Mutating a nanobody against a Chitinophaga cytochrome c domain

The surface covered by this nanobody lay mostly on helices in the C-terminal part of a cytochrome c domain-containing protein from Chitinophaga. It combined a nonpolar patch of alanine, leucine and proline with nearby acidic side chains and lysines. All structures and effects on binding described here were computed, and none was measured in the laboratory.

Target sequence: MQIMKTLVSVFLMATLLWACSPGLNPENTAKVEEAFAKYEDSPGKTVFRDKCAKCHGYRLPETRLAEKWPKTIDKMAPKAKLTDDQKAAVLAFVTKYAKAS

Starting nanobody sequence: EVQLVESGGGLVQPGGSLRLSCAASGYTSNTYYNGWYRQAPGKGREFVAAILRSGSTDYADSVKGRFTISRDNSKNTVYLQMNSLRAEDTAVYYCAAVRSSSNSKFYWGQGTQVTVSS

Residues are numbered sequentially along each chain, without an antibody numbering scheme. In the starting model, the nanobody's three binding loops (CDR1, CDR2 and CDR3) and part of its framework all met the target. Each round introduced mutations into the parent sequence, meaning the best nanobody up to that point, and was judged against it.

Round 1. With Y32L in CDR1 and L52F and R53G in CDR2, computed binding went down. Y32 had lain against target K87, A88 and L91, whereas leucine reached only K87. F52 extended its contact from target A92 to A88 and A89, and G53 gave up a marginal approach to target D84 and D85. The reduced coverage at position 32 may have hurt, but the effects could not be separated, and none of the mutations was kept.

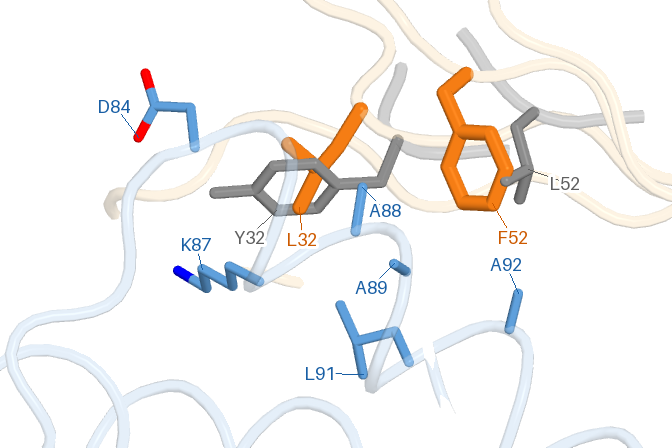
Y32L and L52F near target K87, A88, L91 and A92, with old side chains in gray, new ones in orange and target residues in blue. These views use one predicted model apiece and draw its polar contacts as dashes; only those that persist from model to model count as bonds in the text.

Round 2. The combination Y32F, Y33D and L52M produced a large predicted loss. The variant could not be placed reliably on the target, so its contacts could not be interpreted. In the parent, CDR1 residue Y33 had touched target T95 and hydrogen-bonded to it. Exchanging that ring for a short, charged group was a plausible cause, though an untested one.

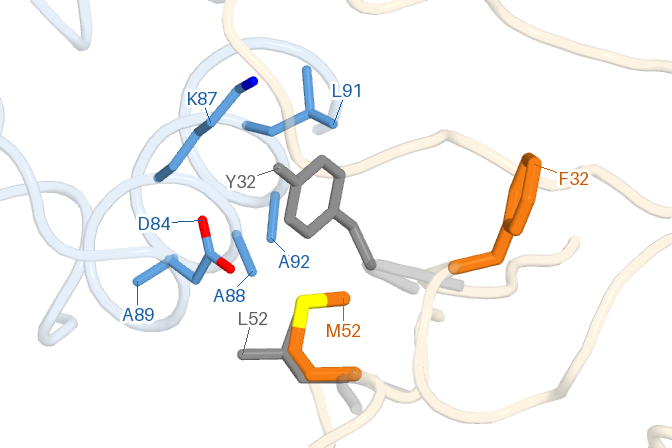
L52M and Y32F, superposed on the parent's pose, near target K87, A88, L91 and A92.

Round 3. K105T, in CDR3, was computed to be favorable. The lysine had only grazed target P70, and threonine made no lasting contact, although nanobody L52 now also reached target A88. These contacts did not clearly explain the gain. K105T became part of the parent sequence.

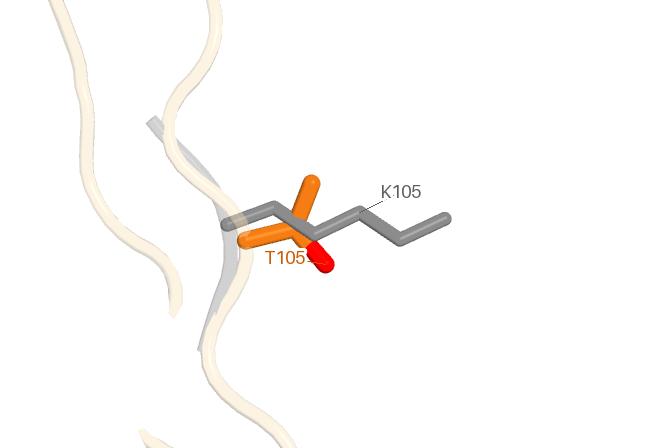
K105T, with no target residue close enough to be drawn.

Round 4. S104V, in CDR3, was predicted to destabilize the complex severely. Serine had touched target P70 and hydrogen-bonded to target D74 through both its side chain and its backbone. Valine touched both residues but formed neither bond, suggesting that the D74 carboxylate needed a polar partner here. A new salt bridge between nanobody R53 and target D84 did not compensate.

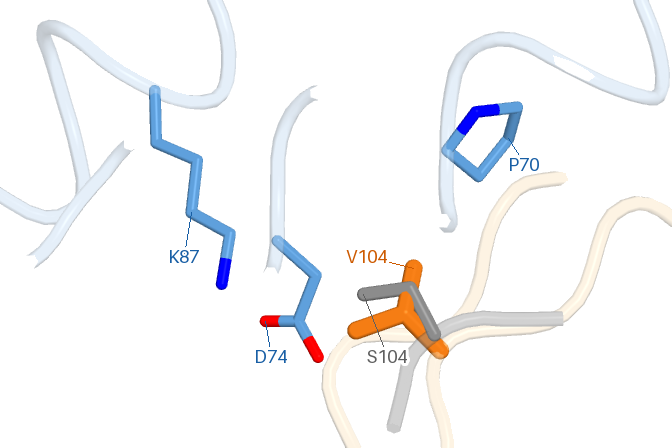
S104V beside target P70, D74 and K87.

Round 5. Y33F, Y59W and S102N together left computed binding about the same. F33 lost the hydrogen bond to target T95 but lay against L91, A92 and T95. In CDR2, W59 preserved a backbone hydrogen bond to target K96, an interaction that requires no particular side chain. CDR3 position 102 remained at the fringe of target D74. The parent was retained.

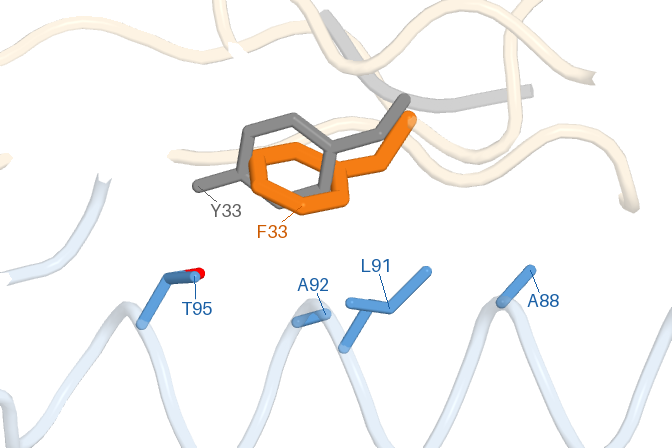
Y33F among target A88, L91, A92 and T95.

Round 6. Y33F alone also made no appreciable difference to the modelled interaction. The ring again covered target L91, A92 and T95, while nanobody Y32 and Y37 gained hydrogen bonds to target K87 and the T95 backbone, respectively. The hydroxyl of Y33 thus appeared dispensable as long as the ring stayed, but the mutation offered no advantage and was not adopted.

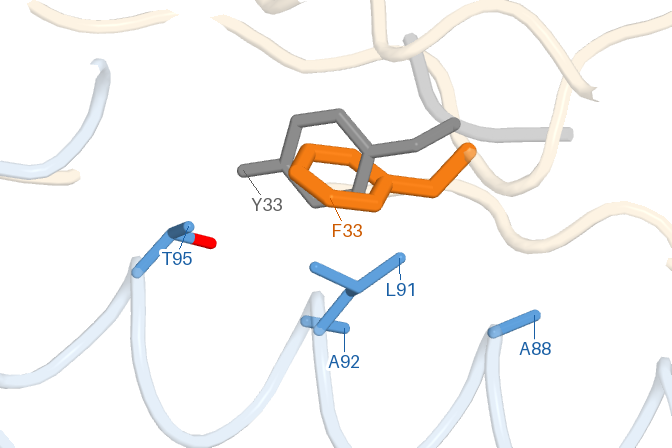
The single mutation Y33F, with target A88, L91, A92 and T95.

Round 7. Under L52R, the modelled interaction got weaker. Leucine had rested on target A88 and A92, and arginine kept only the A92 contact. Alanine methyl groups offer nothing to a charged guanidinium group, so the compact, nonpolar leucine was probably the better match.

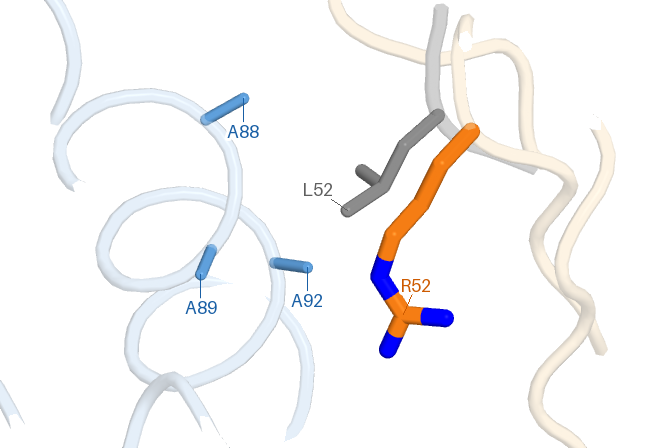
L52R facing target A88, A89 and A92.

Round 8. D58T, in CDR2, was computed to be neutral. Aspartate had formed a salt bridge with target K96 but also sat near the like charge of target E40. Threonine removed both interactions and only brushed target A92 and K96. The lost attraction and the relieved repulsion may have cancelled out, and D58 stayed.

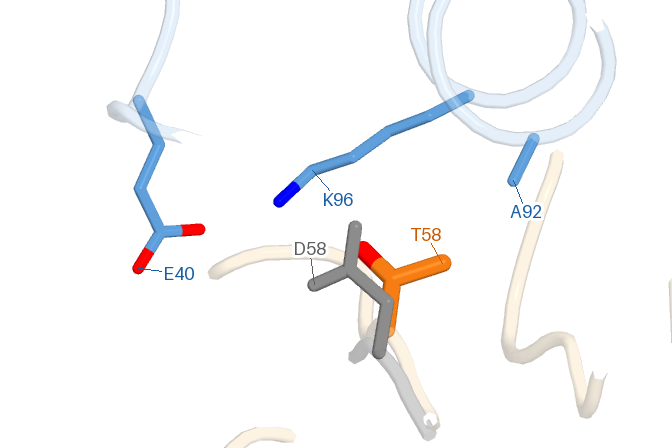
D58T near target E40, A92 and K96.

Round 9. N103F, in CDR3, brought a predicted gain. Asparagine had scarcely reached target D74, whereas the phenyl ring settled against P70, I73, D74, K87 and L91. Burying this partly nonpolar surface likely outweighed the loss of the backbone hydrogen bond from nanobody S104 to target D74. Nanobody Y32 also traded its contact with target L91 for a hydrogen bond to D84. F103 joined T105 in the parent sequence.

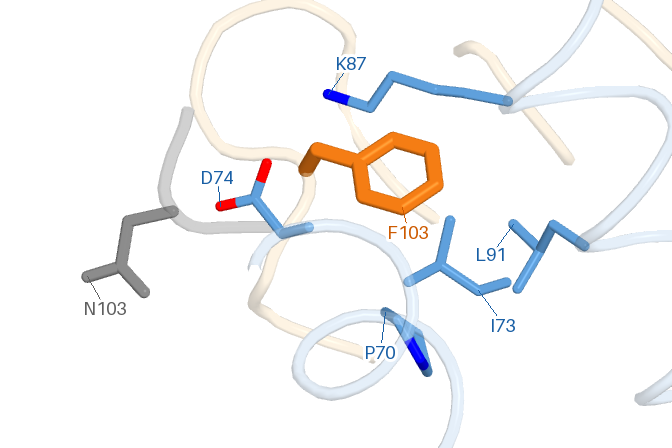
N103F with target P70, I73, D74, K87 and L91, the old nanobody superposed on the new pose.

Round 10. After S54N, computed binding was essentially unchanged. Neither serine nor asparagine at this CDR2 position made a persistent contact with the target, which was consistent with the lack of effect. The serine was kept.

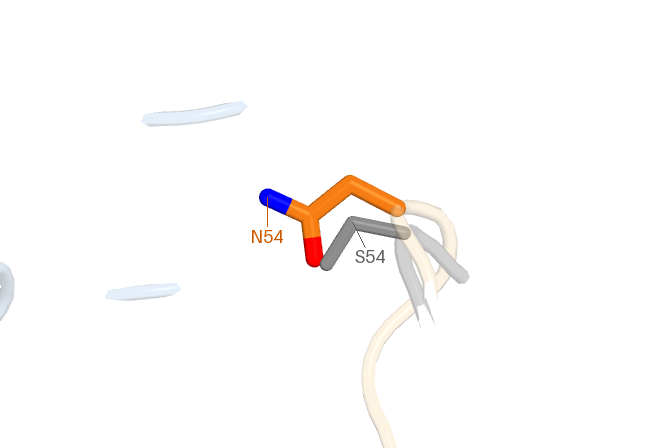
S54N, with no target residue within drawing range.

Round 11. V98T, in CDR3, was computed to be unfavorable. Valine had touched target L91, but threonine held no stable contact, and nanobody Y33 lost its hold on target T95. Threonine has nearly the shape of valine, with a hydroxyl in place of one methyl group, so the result suggested a need for nonpolar character beside L91.

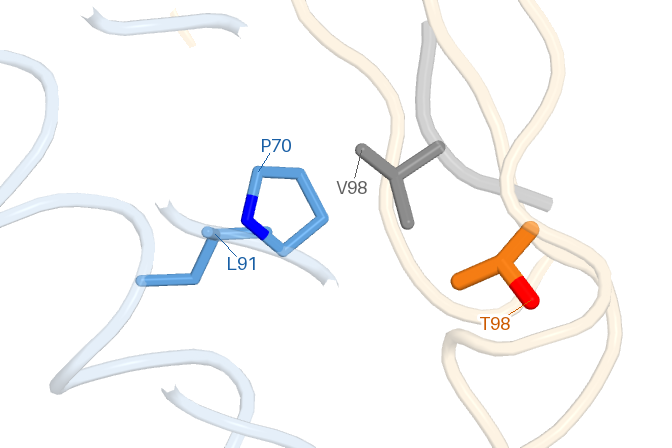
V98T near target P70 and L91.

Round 12. When Y33F, S56G and F103N were combined, computed binding fell. F33 kept the ring contacts without the hydrogen bond to target T95, and CDR2 position 56 stayed clear of the target. N103 gave up the broad contact of phenylalanine for a glancing one with target D74. Since this reversed round 9, and Y33F alone had been neutral, F103N was the likeliest cause, although S56G was never tested separately.

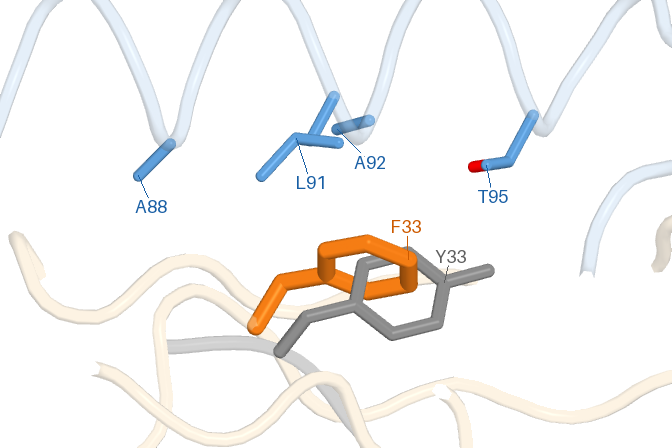
Y33F against target A88, L91, A92 and T95.

Round 13. L52D made the modelled interaction much weaker. Leucine had covered target A92, while aspartate found no lasting partner, despite a new salt bridge from neighboring nanobody R53 to target D85. Taken with L52R, this suggested that the alanine-rich helix face was poorly suited to a charge of either sign.

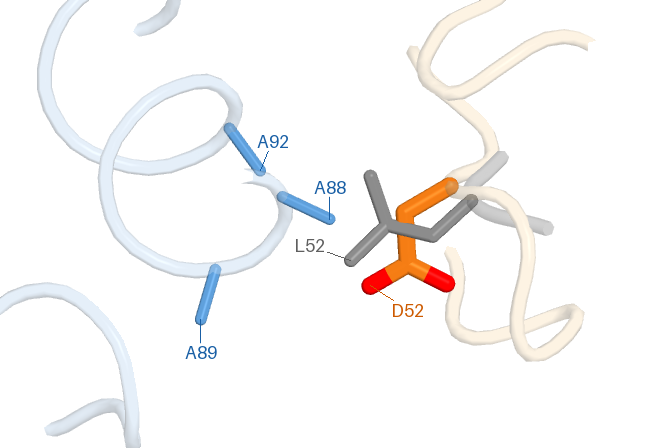
L52D opposite target A88, A89 and A92.

Round 14. For Y33S, the predicted loss was large. Tyrosine had spanned target L91, A92 and T95 and hydrogen-bonded to T95. Serine maintained none of these contacts, and the nanobody shifted on the target. Phenylalanine had been tolerated without a hydroxyl, whereas serine supplied a hydroxyl without a ring, so the ring appeared to be what anchored this position.

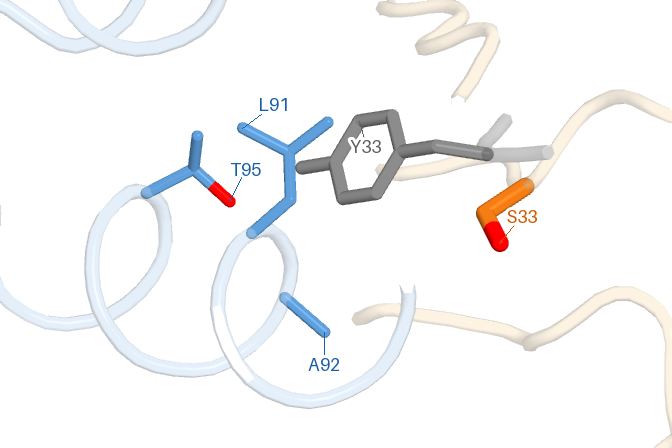
Y33S near target L91, A92 and T95.

Round 15. T31I, S56Y and F103L were together predicted to stabilize the complex. CDR1 position 31 had no sustained target contact before or after, while Y56 made a new one with target P43, a typical pairing of an aromatic ring with proline. L103 touched only target D74, but nanobody Y32 regained target L91, and V98 and S104 regained target P70. The smaller leucine may have let these residues settle back, although no single mutation could be credited. All three entered the parent sequence.

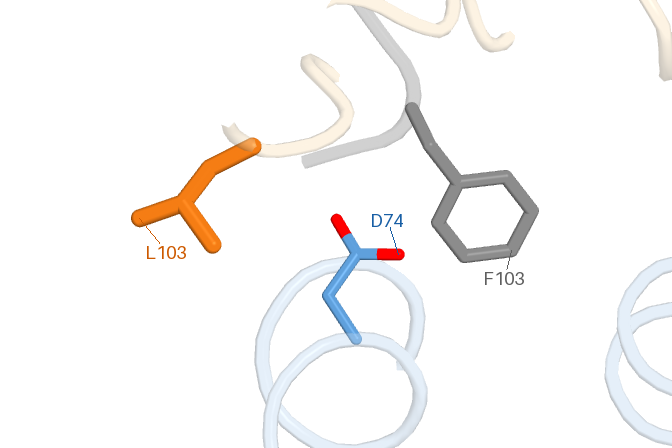
F103L beside target D74, with the old nanobody superposed on the new pose.

Round 16. With S104N, computed binding declined. Asparagine kept the contact with target P70 and a side-chain hydrogen bond to target D74, but the backbone bond was lost and nanobody L103 no longer touched D74. The predicted penalty was milder than for valine, suggesting that hydrogen bonding mattered and that the small size of serine helped as well.

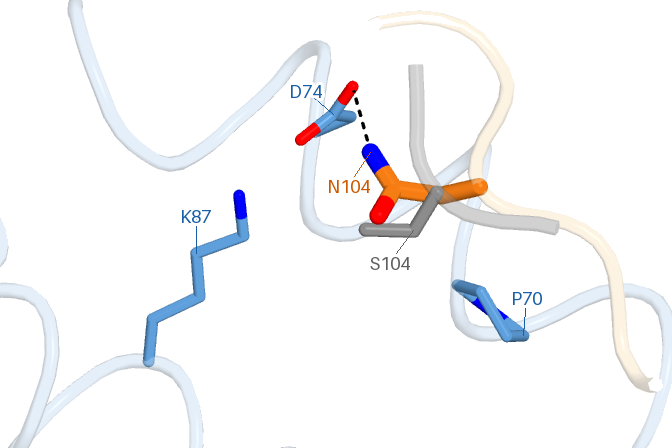
S104N beside target P70, D74 and K87.

Round 17. F106H, in CDR3, was computed to be strongly unfavorable. Phenylalanine had lain across target A66, E67 and P70, whereas histidine reached only P70. The smaller, more polar ring probably covered this patch less well. The disturbance extended to CDR1, where Y32 left target A88 and L91 and Y33 lost its hydrogen bond to target T95.

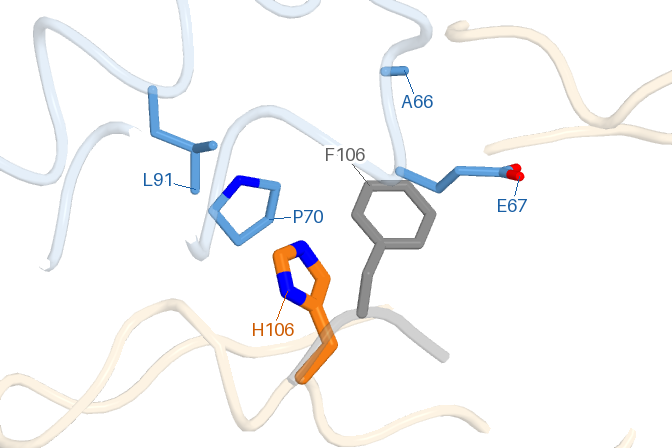
F106H near target A66, E67, P70 and L91.

Round 18. Y33D, V98P and S104M together sent computed binding sharply down. The nanobody shifted, and D33 touched target A88 instead of L91 and T95. P98 lost the contacts of valine with target P70 and L91. M104 kept the backbone hydrogen bond to target D74, but not the side-chain bond, and lay against target K87, A88 and L91. All three positions had been sensitive to single mutations, so the loss could not be assigned to one.

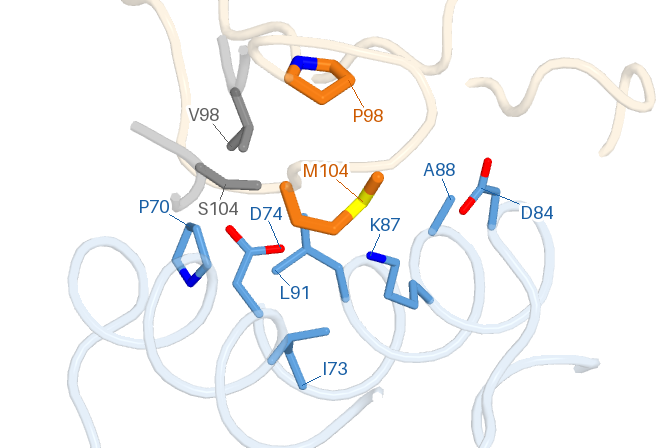
S104M and V98P among target P70, D74, K87, A88 and L91.

The best design overall came from round 15 and differed from the start by T31I, S56Y, N103L and K105T. Its predicted binding was far stronger than that of the starting nanobody, and its interface was modelled with confidence.

Final nanobody sequence: EVQLVESGGGLVQPGGSLRLSCAASGYTSNIYYNGWYRQAPGKGREFVAAILRSGYTDYADSVKGRFTISRDNSKNTVYLQMNSLRAEDTAVYYCAAVRSSSLSTFYWGQGTQVTVSS

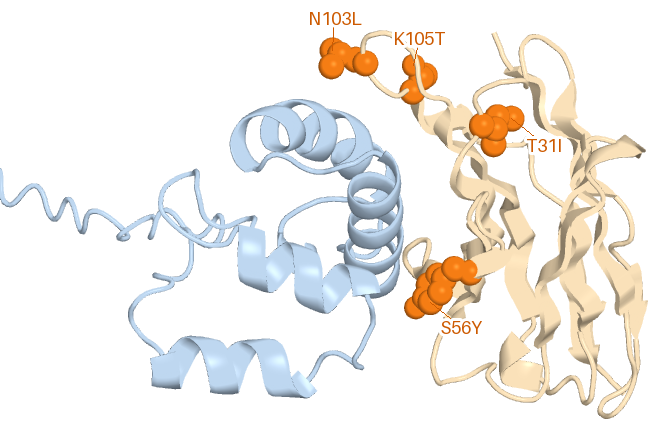
The whole final complex, with the target in pale blue, the nanobody in pale orange and the side chains that differ from the start as orange spheres.

Against this target, the predictions favored nonpolar coverage of the helical surface. On the nanobody, that meant an aromatic ring at 33 over target L91 and T95, leucine at 52 over target A88 and A92, valine at 98 between target P70 and L91, and phenylalanine at 106 across target A66, E67 and P70. They also favored a hydrophobic residue at 103, threonine over lysine at 105, and a small hydrogen-bonding serine at 104 for target D74. Y32 against target A88 and L91, and Y56 against target P43, belonged to the best interface but were never tested alone. The hydroxyl of Y33 and the salt bridge of D58 appeared optional. The changes to avoid, according to the predictions, were a charge at 52, loss of the ring at 33, more polar residues at 98 or 106, and a larger or nonpolar replacement for S104.